# Substitutions in a nanobody designed against a carrier domain

The starting design was a nanobody (VHH) of 120 residues, directed against a carrier domain-containing protein from the Microgenomates group. It had no reliably predicted position on that target, so none of its contacts could be assigned.

Target sequence: MDRQDILKTIQTVCSETIGIDPKEITPHADLRDDLGLSLPDIANILTNLQAPLHLVIPKEQVKSLLVDMVTVEDIITFVEDELVMS

Starting nanobody: QVQLVETGGGLVQAGGSLRLSCAASGNISNIAGYGWFRQAPGKQRELVAAIINGWLELYADSVKGRFTISRDNTKGSVYLQMNSLKPEDTAVYYCAAETLSGGGPAQSYWGRGTQVTVSS

Folding the sequences together gives this model.
């Protein structure tokens, strides 16, 4: 699964979870300032990414990600790393 | 229409403890997350701790094992217990509350902040 496929999956999940226009979900977009997402929203998005990406994200990892993630790029990088490690 | 008021800040020696309180009032039934943020002079505001959806507690790495977030569900109060304080914990601490985004941007509410100063 390449980077563009990951981005499209993120766009679909964000649109279905939150109702954001997929066109606004670009790698440089700030999750909070540009996309208007709260921490509860981001937690829900990460949870909803698990099925389409065939990932399991342990609760402890969700906690770490919510502290550190700023942009859509951060989600893409996390997914790339998880898919390599699986 | 949510109001957040922080109390409990002050001056404390390194190694000491403080407990911050955040009183939430107004239409709080739609809040999905509560958090504590801090901002030191010349630095960006950073997340310290949050409690999300009533069950997911998270902490910045710099405070893990020393700080504990908790919530009194009956009063809508949020607390931050700060132990083993260090001079680098010196900052203005803000209580924050966030809704889910429901087809539009999530709404965020912020308190005025309370100063915490840790002397060496």
């Amino acid at each position: 699964m390449d980077r563009q496929d990951i981005l499209k999956t993120i766009q679909t999940v964000c649109s279905e979870t939150i109702g954001i226009d997929p066109k606004e979900i670009t790698p440089h977009a700030d999750l909070r300032d540009d996309l208007g997402l709260s921490l509860p929203d981001i937690a829900n998005i990460l949870t909803n990414l698990q099925a389409p990406l065939h990932l399991v994200i342990p609760k402890e990892q969700v906690k770490s990600l919510l502290v550190d993630m700023v942009t859509v790029e951060d989600i893409i990088t996390f997914v790339e790393d998880e898919l390599v490690m699986s | 229409q949510v109001q957040l008021v922080e109390t409990g800040g002050g001056l404390v020696q390194a190694g000491g403890s403080l407990r911050l309180s955040c009183a939430a009032s107004g239409n709080i039934s739609n809040i999905a997350g509560y958090g504590w943020f801090r901002q030191a002079p010349g630095k960006q505001r950073e997340l310290v701790a949050a409690i999300i959806n009533g069950w997911l507690e998270l902490y910045a790495d710099s405070v893990k094992g020393r700080f504990t977030i908790s919530r009194d569900n009956t009063k809508g109060s949020v607390y931050l217990q700060m132990n083993s304080l260090k001079p680098e914990d010196t900052a203005v601490y803000y209580c924050a509350a966030e809704t889910l985004s429901g087809g539009g941007p999530a709404q965020s509410y912020w308190g005025r902040g309370t100063q915490v100063t840790v002397s060496s």

All structures were computed, and each change in binding reflects how a predictive model rated the variant's interface, with nothing measured. Each variant was made from the best design so far, the incumbent, and compared with it. Residues are numbered sequentially along each chain, without an antibody numbering scheme, and all substitutions are in the binder.

## L58→R

The first substitution put a long, positively charged side chain in place of a CDR2 leucine with no known partners. Predicted binding was reduced. The variant's placement was also uncertain, leaving no contacts to explain the loss, and the starting design remained the incumbent.

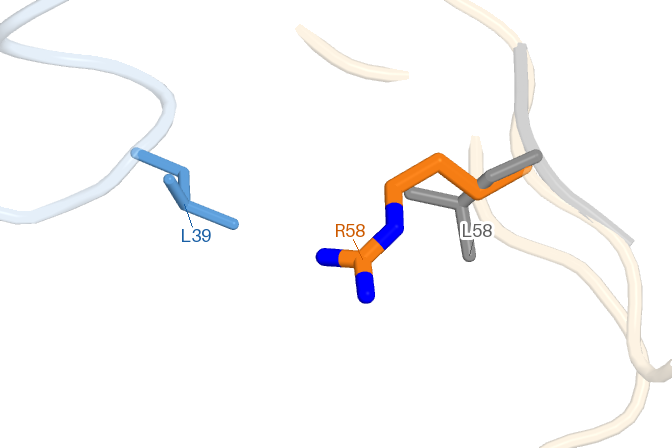
L58→R near target L39, with the old binder laid onto the new pose, the old side chain in gray, the new one in orange and target residues in blue. Only one of the repeated predictions is pictured each time, with dashes for its possible hydrogen bonds; the description keeps to bonds found in a majority of the models.

## S101→V

In CDR3, S101, whose contacts were likewise undefined, exchanged its hydroxyl-bearing side chain for a branched, nonpolar one. The modelled interaction got weaker. With neither design dependably docked, the cause could not be traced, and serine stayed.

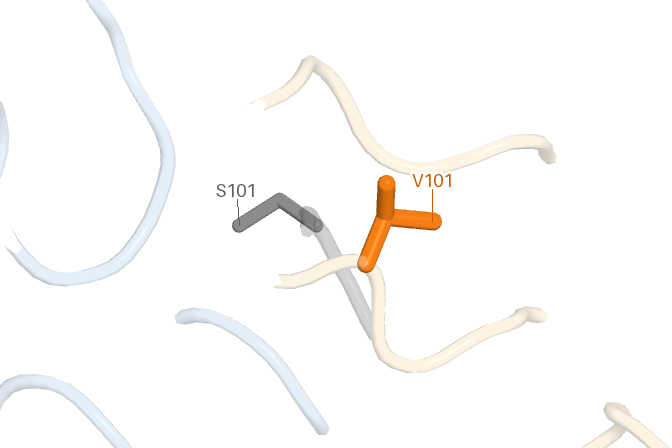
S101→V, with the old binder laid onto the new pose and no target residue close enough to draw.

## L100→D

The neighbouring L100, also without assigned partners, became a short, acidic aspartate. This left predicted binding essentially unchanged. The binder still had no settled orientation, and the substitution was not carried forward.

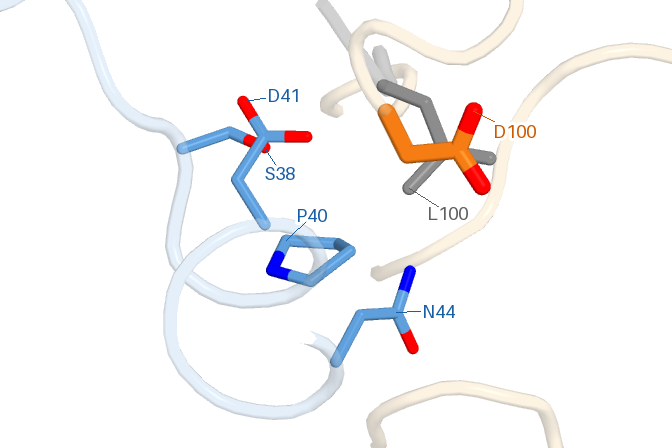
L100→D with target S38, P40, D41 and N44.

## W55→Y, L56→Y and L100→E

This variant combined two tyrosines in CDR2 with a glutamate in CDR3, replacing residues whose contacts were unknown. Predicted binding improved greatly, and the variant became the incumbent.

An interface could now be described. Y55 lay against target K59 and made a backbone hydrogen bond to it, while Y56 spread across a helical surface formed by target A43, K59, V62, K63 and L66. E100 hydrogen-bonded to target N44. Aromatic rings suit both nonpolar residues and the hydrocarbon stems of lysines, but this comparison could not divide the credit among the three substitutions.

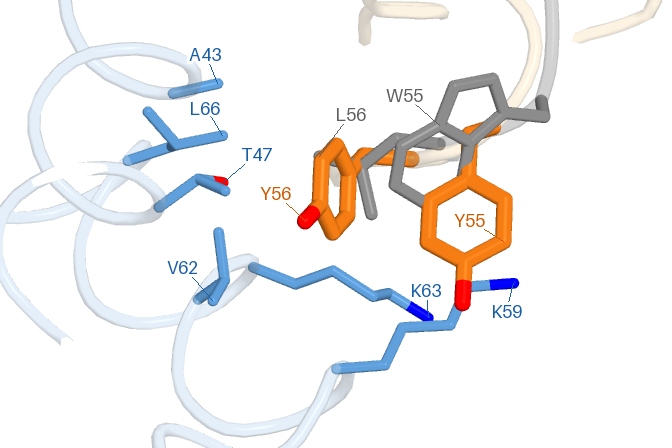
L56→Y and W55→Y with target A43, T47, K59, V62, K63 and L66.

## Y56→L

Y56, resting on target A43, K59, V62, K63 and L66, was returned to leucine on its own. The result was a weaker modelled interaction, so tyrosine was retained.

Leucine reached only the two lysines. Binder E100 gained contact with target P40, but N53 lost its own contact there, and the backbone hydrogen bonds from Y55 to target K59 and from G103 to target I18 disappeared. The broad ring probably both covered the helical patch and steadied the binder's orientation.

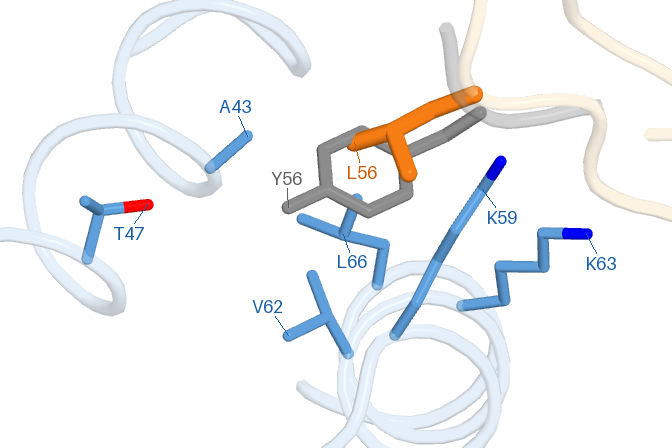
Y56→L with target A43, T47, K59, V62, K63 and L66.

## E98→A

E98 in CDR3 formed a salt bridge with target R32, leaned against S38 and hydrogen-bonded to the backbone of L39. Shortening it to alanine reduced predicted binding, and the incumbent stood.

A98 only grazed target S38 and P40, while binder N53 and A106 lost their packing against P40 and S38, respectively. A methyl group can neither pair with arginine nor accept a hydrogen bond, which suggests that the glutamate served as a polar anchor.

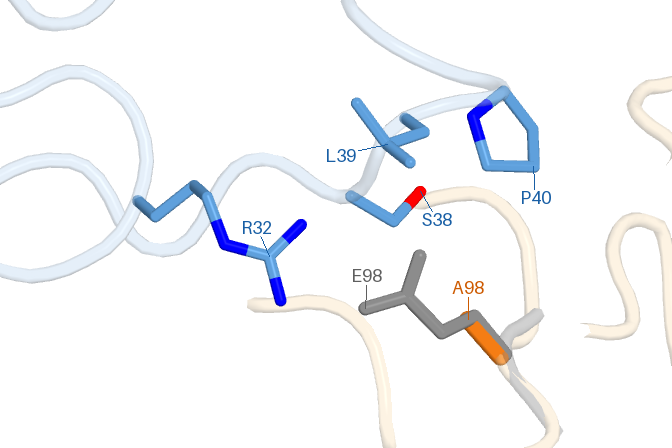
E98→A with target R32, S38, L39 and P40.

## Y55→D

Aspartate replaced Y55, which had rested against target K59 and bonded to it through the backbone. The modelled interaction weakened, and the variant was set aside.

D55 kept the hydrogen bond but lost the packing, and it formed no salt bridge with the lysine. Framework L47 of the binder met target L39, whereas N53 parted from target P40 and N44. Covering K59 apparently mattered more than offering it an opposite charge.

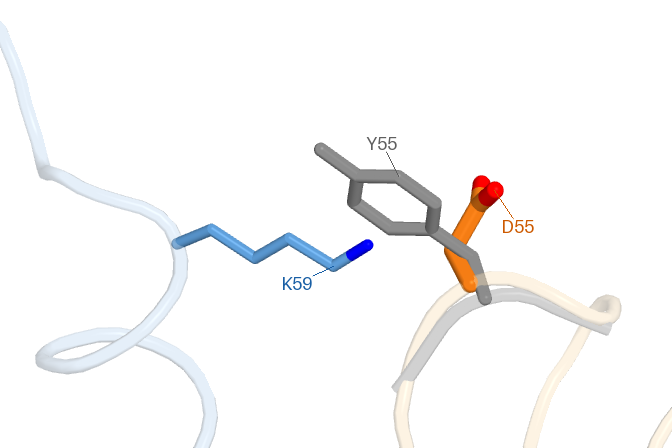
Y55→D with target K59.

## S101→E

In the incumbent, S101 touched target I18 and hydrogen-bonded to target D41 through both backbone and side chain. With glutamate in its place, predicted binding fell sharply, and the variant was rejected.

The complex could no longer be modelled with confidence. A plausible reading is that this spot favoured a small hydrogen-bond donor, whereas glutamate brought extra bulk and a negative charge next to the acidic D41.

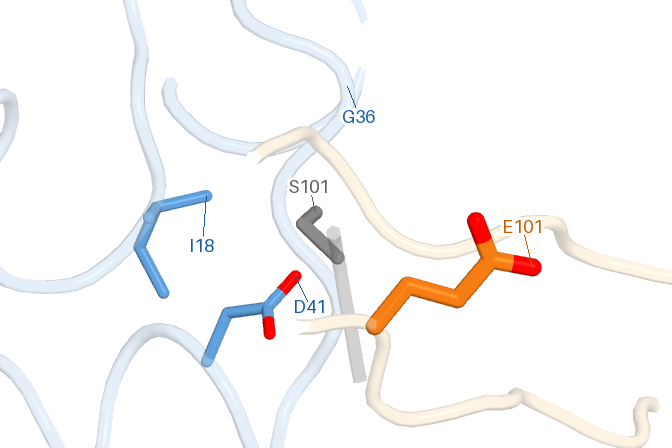
S101→E with target I18, G36 and D41.

## S101→D

The same serine, lying by target I18 and bonded to D41, was next changed to the shorter acid, aspartate. Here too the modelled interaction became much weaker, and S101 was kept.

No dependable pose emerged, so shortening the acid had not helped. Repulsion from D41 could account for both acidic variants, and loss of the hydroxyl was something they shared with the earlier valine.

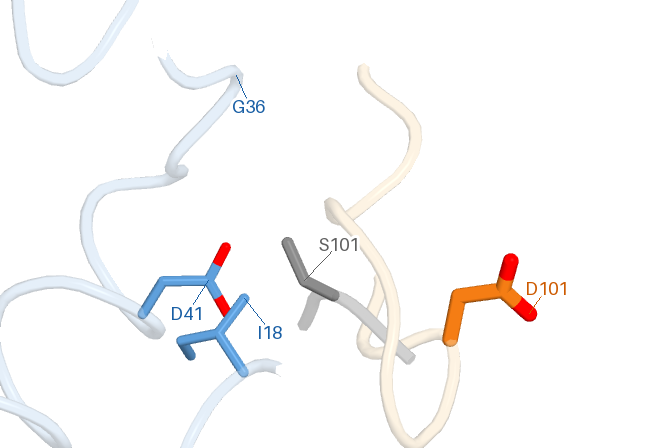
S101→D with target I18, G36 and D41, the variant laid onto the earlier design's pose.

## L58→I

L58 in CDR2, which now lay against target K63 and L66, was exchanged for its isomer isoleucine. Predicted binding improved, making this variant the incumbent.

I58 preserved both contacts and also reached target V67. Since size and hydrophobicity hardly changed, the gain probably came from shape, with branching closer to the backbone fitting this stretch of helix better.

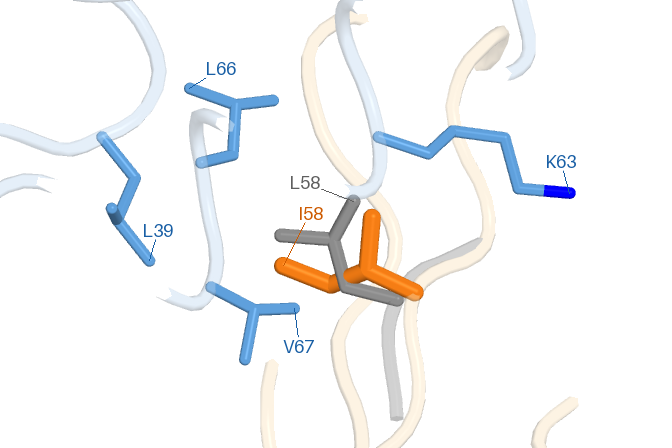
L58→I with target L39, K63, L66 and V67.

## Y55→W

Y55, with its packing and backbone hydrogen bond at target K59, reverted to the original tryptophan. A large reduction in predicted binding followed, and tyrosine stayed.

W55 still lay on the lysine, but the hydrogen bond was gone. Binder N53 lost target P40 and N44, and A106 lost its backbone bond to target G36. New contacts of binder L47 with target L39 and of E100 with P40 did not compensate. The larger ring seemingly displaced the loops. Of the residues tried here, only tyrosine provided both packing and the hydrogen bond.

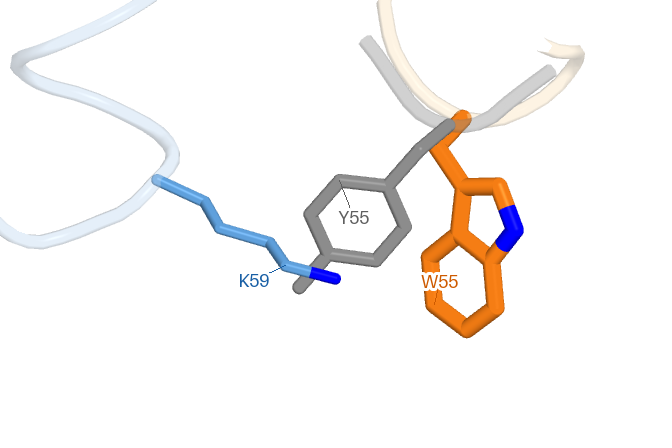
Y55→W with target K59.

## I58→T, P105→L and A106→F

Three positions changed together. I58 had contacted target K63, L66 and V67, while in CDR3, P105 had brushed target G36, and A106 had touched S38 and shared a backbone hydrogen bond with G36. The modelled interaction was far weaker, and none of the substitutions was kept.

The binder's position became uncertain. Threonine may have been too polar for the helical patch, removing proline may have loosened CDR3, or phenylalanine may have crowded the target loop. These possibilities could not be separated.

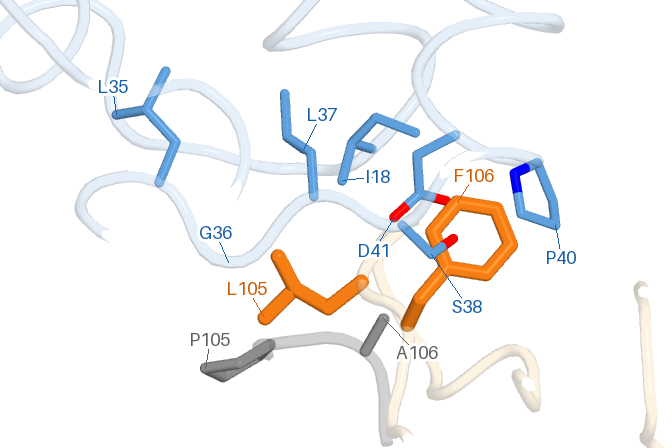
A106→F and P105→L with target I18, L35, G36, L37, S38, P40 and D41, the variant laid onto the earlier design's pose.

## I52→V

I52 in CDR2 sat against a nonpolar cluster of target L39, P40 and L66. Trimming it by one carbon to valine strengthened the modelled interaction, and the variant took over as incumbent.

V52 touched the same residues, so the contacts alone did not explain the improvement. The smaller side chain may simply have fitted a confined space more comfortably.

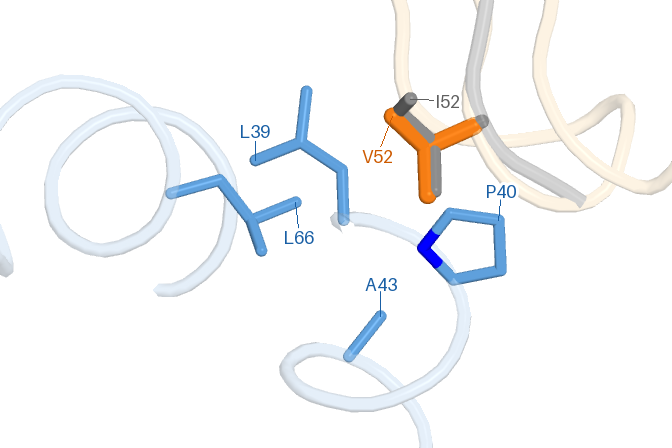
I52→V with target L39, P40, A43 and L66.

## Y56→L with V52 and I58 present

Leucine was tried again at position 56, where tyrosine still covered target A43, K59, V62, K63 and L66. In this background predicted binding was greatly reduced, and Y56 was retained.

As before, leucine touched only the lysines. Binder Y55 and E57 also lost their backbone hydrogen bonds to target K59 and K63, respectively. The repeated loss supported the inference that the tyrosine held CDR2 against the helix.

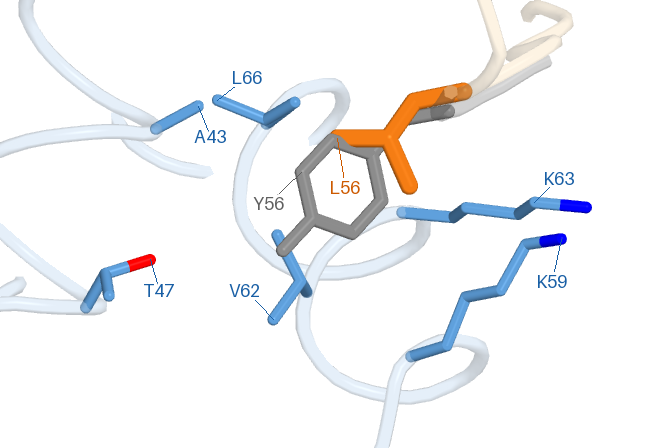
Y56→L in the updated incumbent, with target A43, T47, K59, V62, K63 and L66.

## V52→L

V52, in contact with target L39, P40 and L66, was enlarged to leucine. This made the modelled interaction much weaker, so valine remained.

L52 kept L39 and P40 but lost L66. Binder N53 separated from target P40 and N44, and Y56 from A43, while framework L47 picked up target L39 and V67. The pattern suggested a shifted binder. The preference for valine, then isoleucine, then leucine fitted a tight site that favoured a compact side chain branched near the backbone.

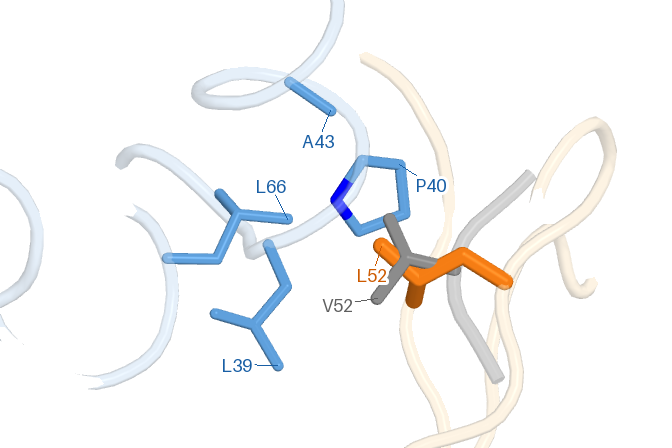
V52→L with target L39, P40, A43 and L66.

## I58→L

I58, spanning target K63, L66 and V67, was changed back to leucine. Predicted binding was reduced, and the incumbent kept its isoleucine.

The V67 contact vanished, as did the packing of binder V52 against target L66 and the backbone bond from E57 to target K63. This mirrored the forward substitution and suggested that isoleucine also helped to seat its neighbours.

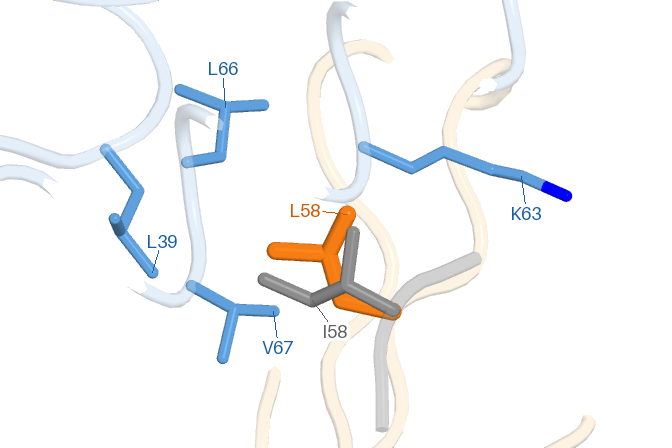
I58→L with target L39, K63, L66 and V67.

## A50→P, Y56→F and G103→R

In CDR2, A50 had only skimmed target L39, whereas Y56 covered the patch from A43 to L66. In CDR3, G103 shared a backbone hydrogen bond with target I18. Replacing all three caused a steep drop in predicted binding, and the variant was discarded.

Its pose was too uncertain to interpret. Proline could have distorted the backbone, and arginine could have disfavoured a conformation available to glycine. Because phenylalanine was never tried alone, the importance of the Y56 hydroxyl remained unknown.

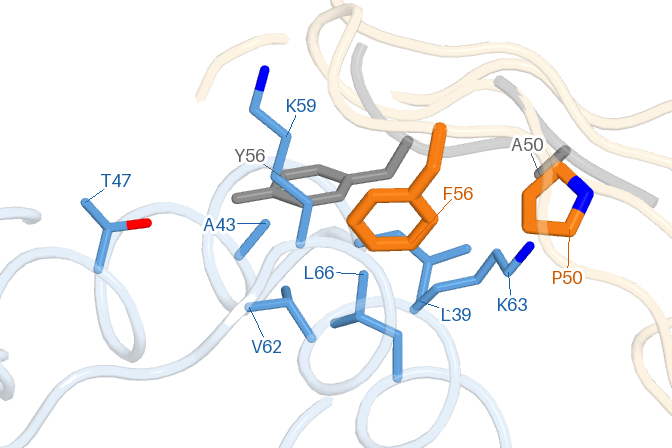
Y56→F and A50→P with target L39, A43, T47, K59, V62, K63 and L66.

## G102→R

G102 in CDR3, in marginal contact with target I18, became arginine. The modelled interaction grew stronger, and this variant became the incumbent.

R102 also made only glancing contact with I18, so no new interaction accounted for the gain. Arginine might have restricted the loop's flexibility or complemented the target's overall negative charge, but both explanations were conjectural.

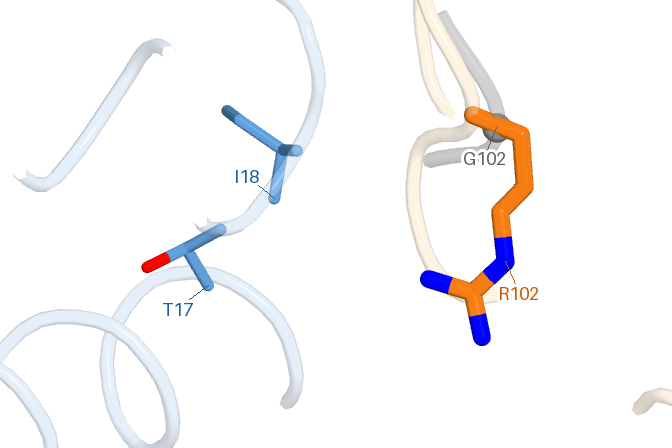
G102→R with target T17 and I18.

## The resulting design

The G102→R variant was the best overall, carrying I52→V, W55→Y, L56→Y, L58→I, L100→E and G102→R. Its predicted binding was far better than that of the starting design, and its interface was modelled with confidence.

Final nanobody: QVQLVETGGGLVQAGGSLRLSCAASGNISNIAGYGWFRQAPGKQRELVAAIVNGYYEIYADSVKGRFTISRDNTKGSVYLQMNSLKPEDTAVYYCAAETESRGGPAQSYWGRGTQVTVSS

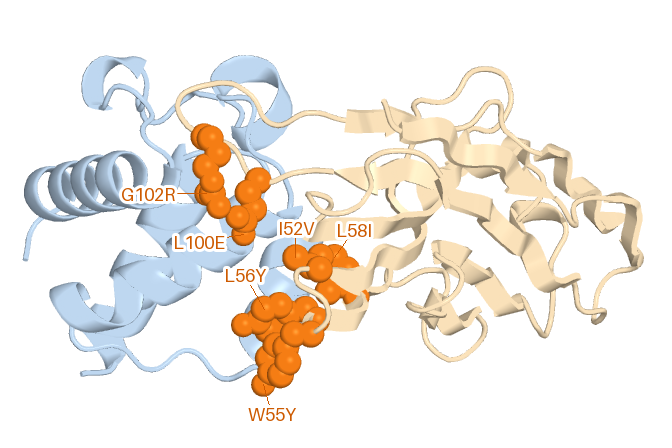
The whole final complex, with the target in pale blue, the binder in pale orange and side chains that differ from the start as orange spheres.

## What the predictions favoured at this target

On the target's helical surface, the predictions favoured closely fitted packing by CDR2. This meant a compact valine at binder position 52 against target L39, P40 and L66, tyrosine at 55 along K59, tyrosine at 56 across A43, K59, V62, K63 and L66, and isoleucine at 58 reaching V67. Backbone hydrogen bonds from Y55 and E57 accompanied this packing, while binder A32 in CDR1 and N53 in CDR2 met target P40, with N53 also bonding to N44.

From CDR3, they favoured polar complementarity: glutamate at 98 to pair with target R32, and a small, neutral serine at 101 beside I18 and D41, although only its backbone bond to D41 persisted in the final model. The backbones of T99, G103 and A106 bonded to target S38, I18 and G36, respectively. Arginine at 102 helped for unclear reasons, and E100 bonded to target N44 but was never tested alone.

The predictions argued against acids at 101, alanine at 98, aspartate or tryptophan at 55, and leucine at 52, 56 or 58. Hydrophobicity alone was not enough on this surface, where even isomeric side chains differed in predicted binding.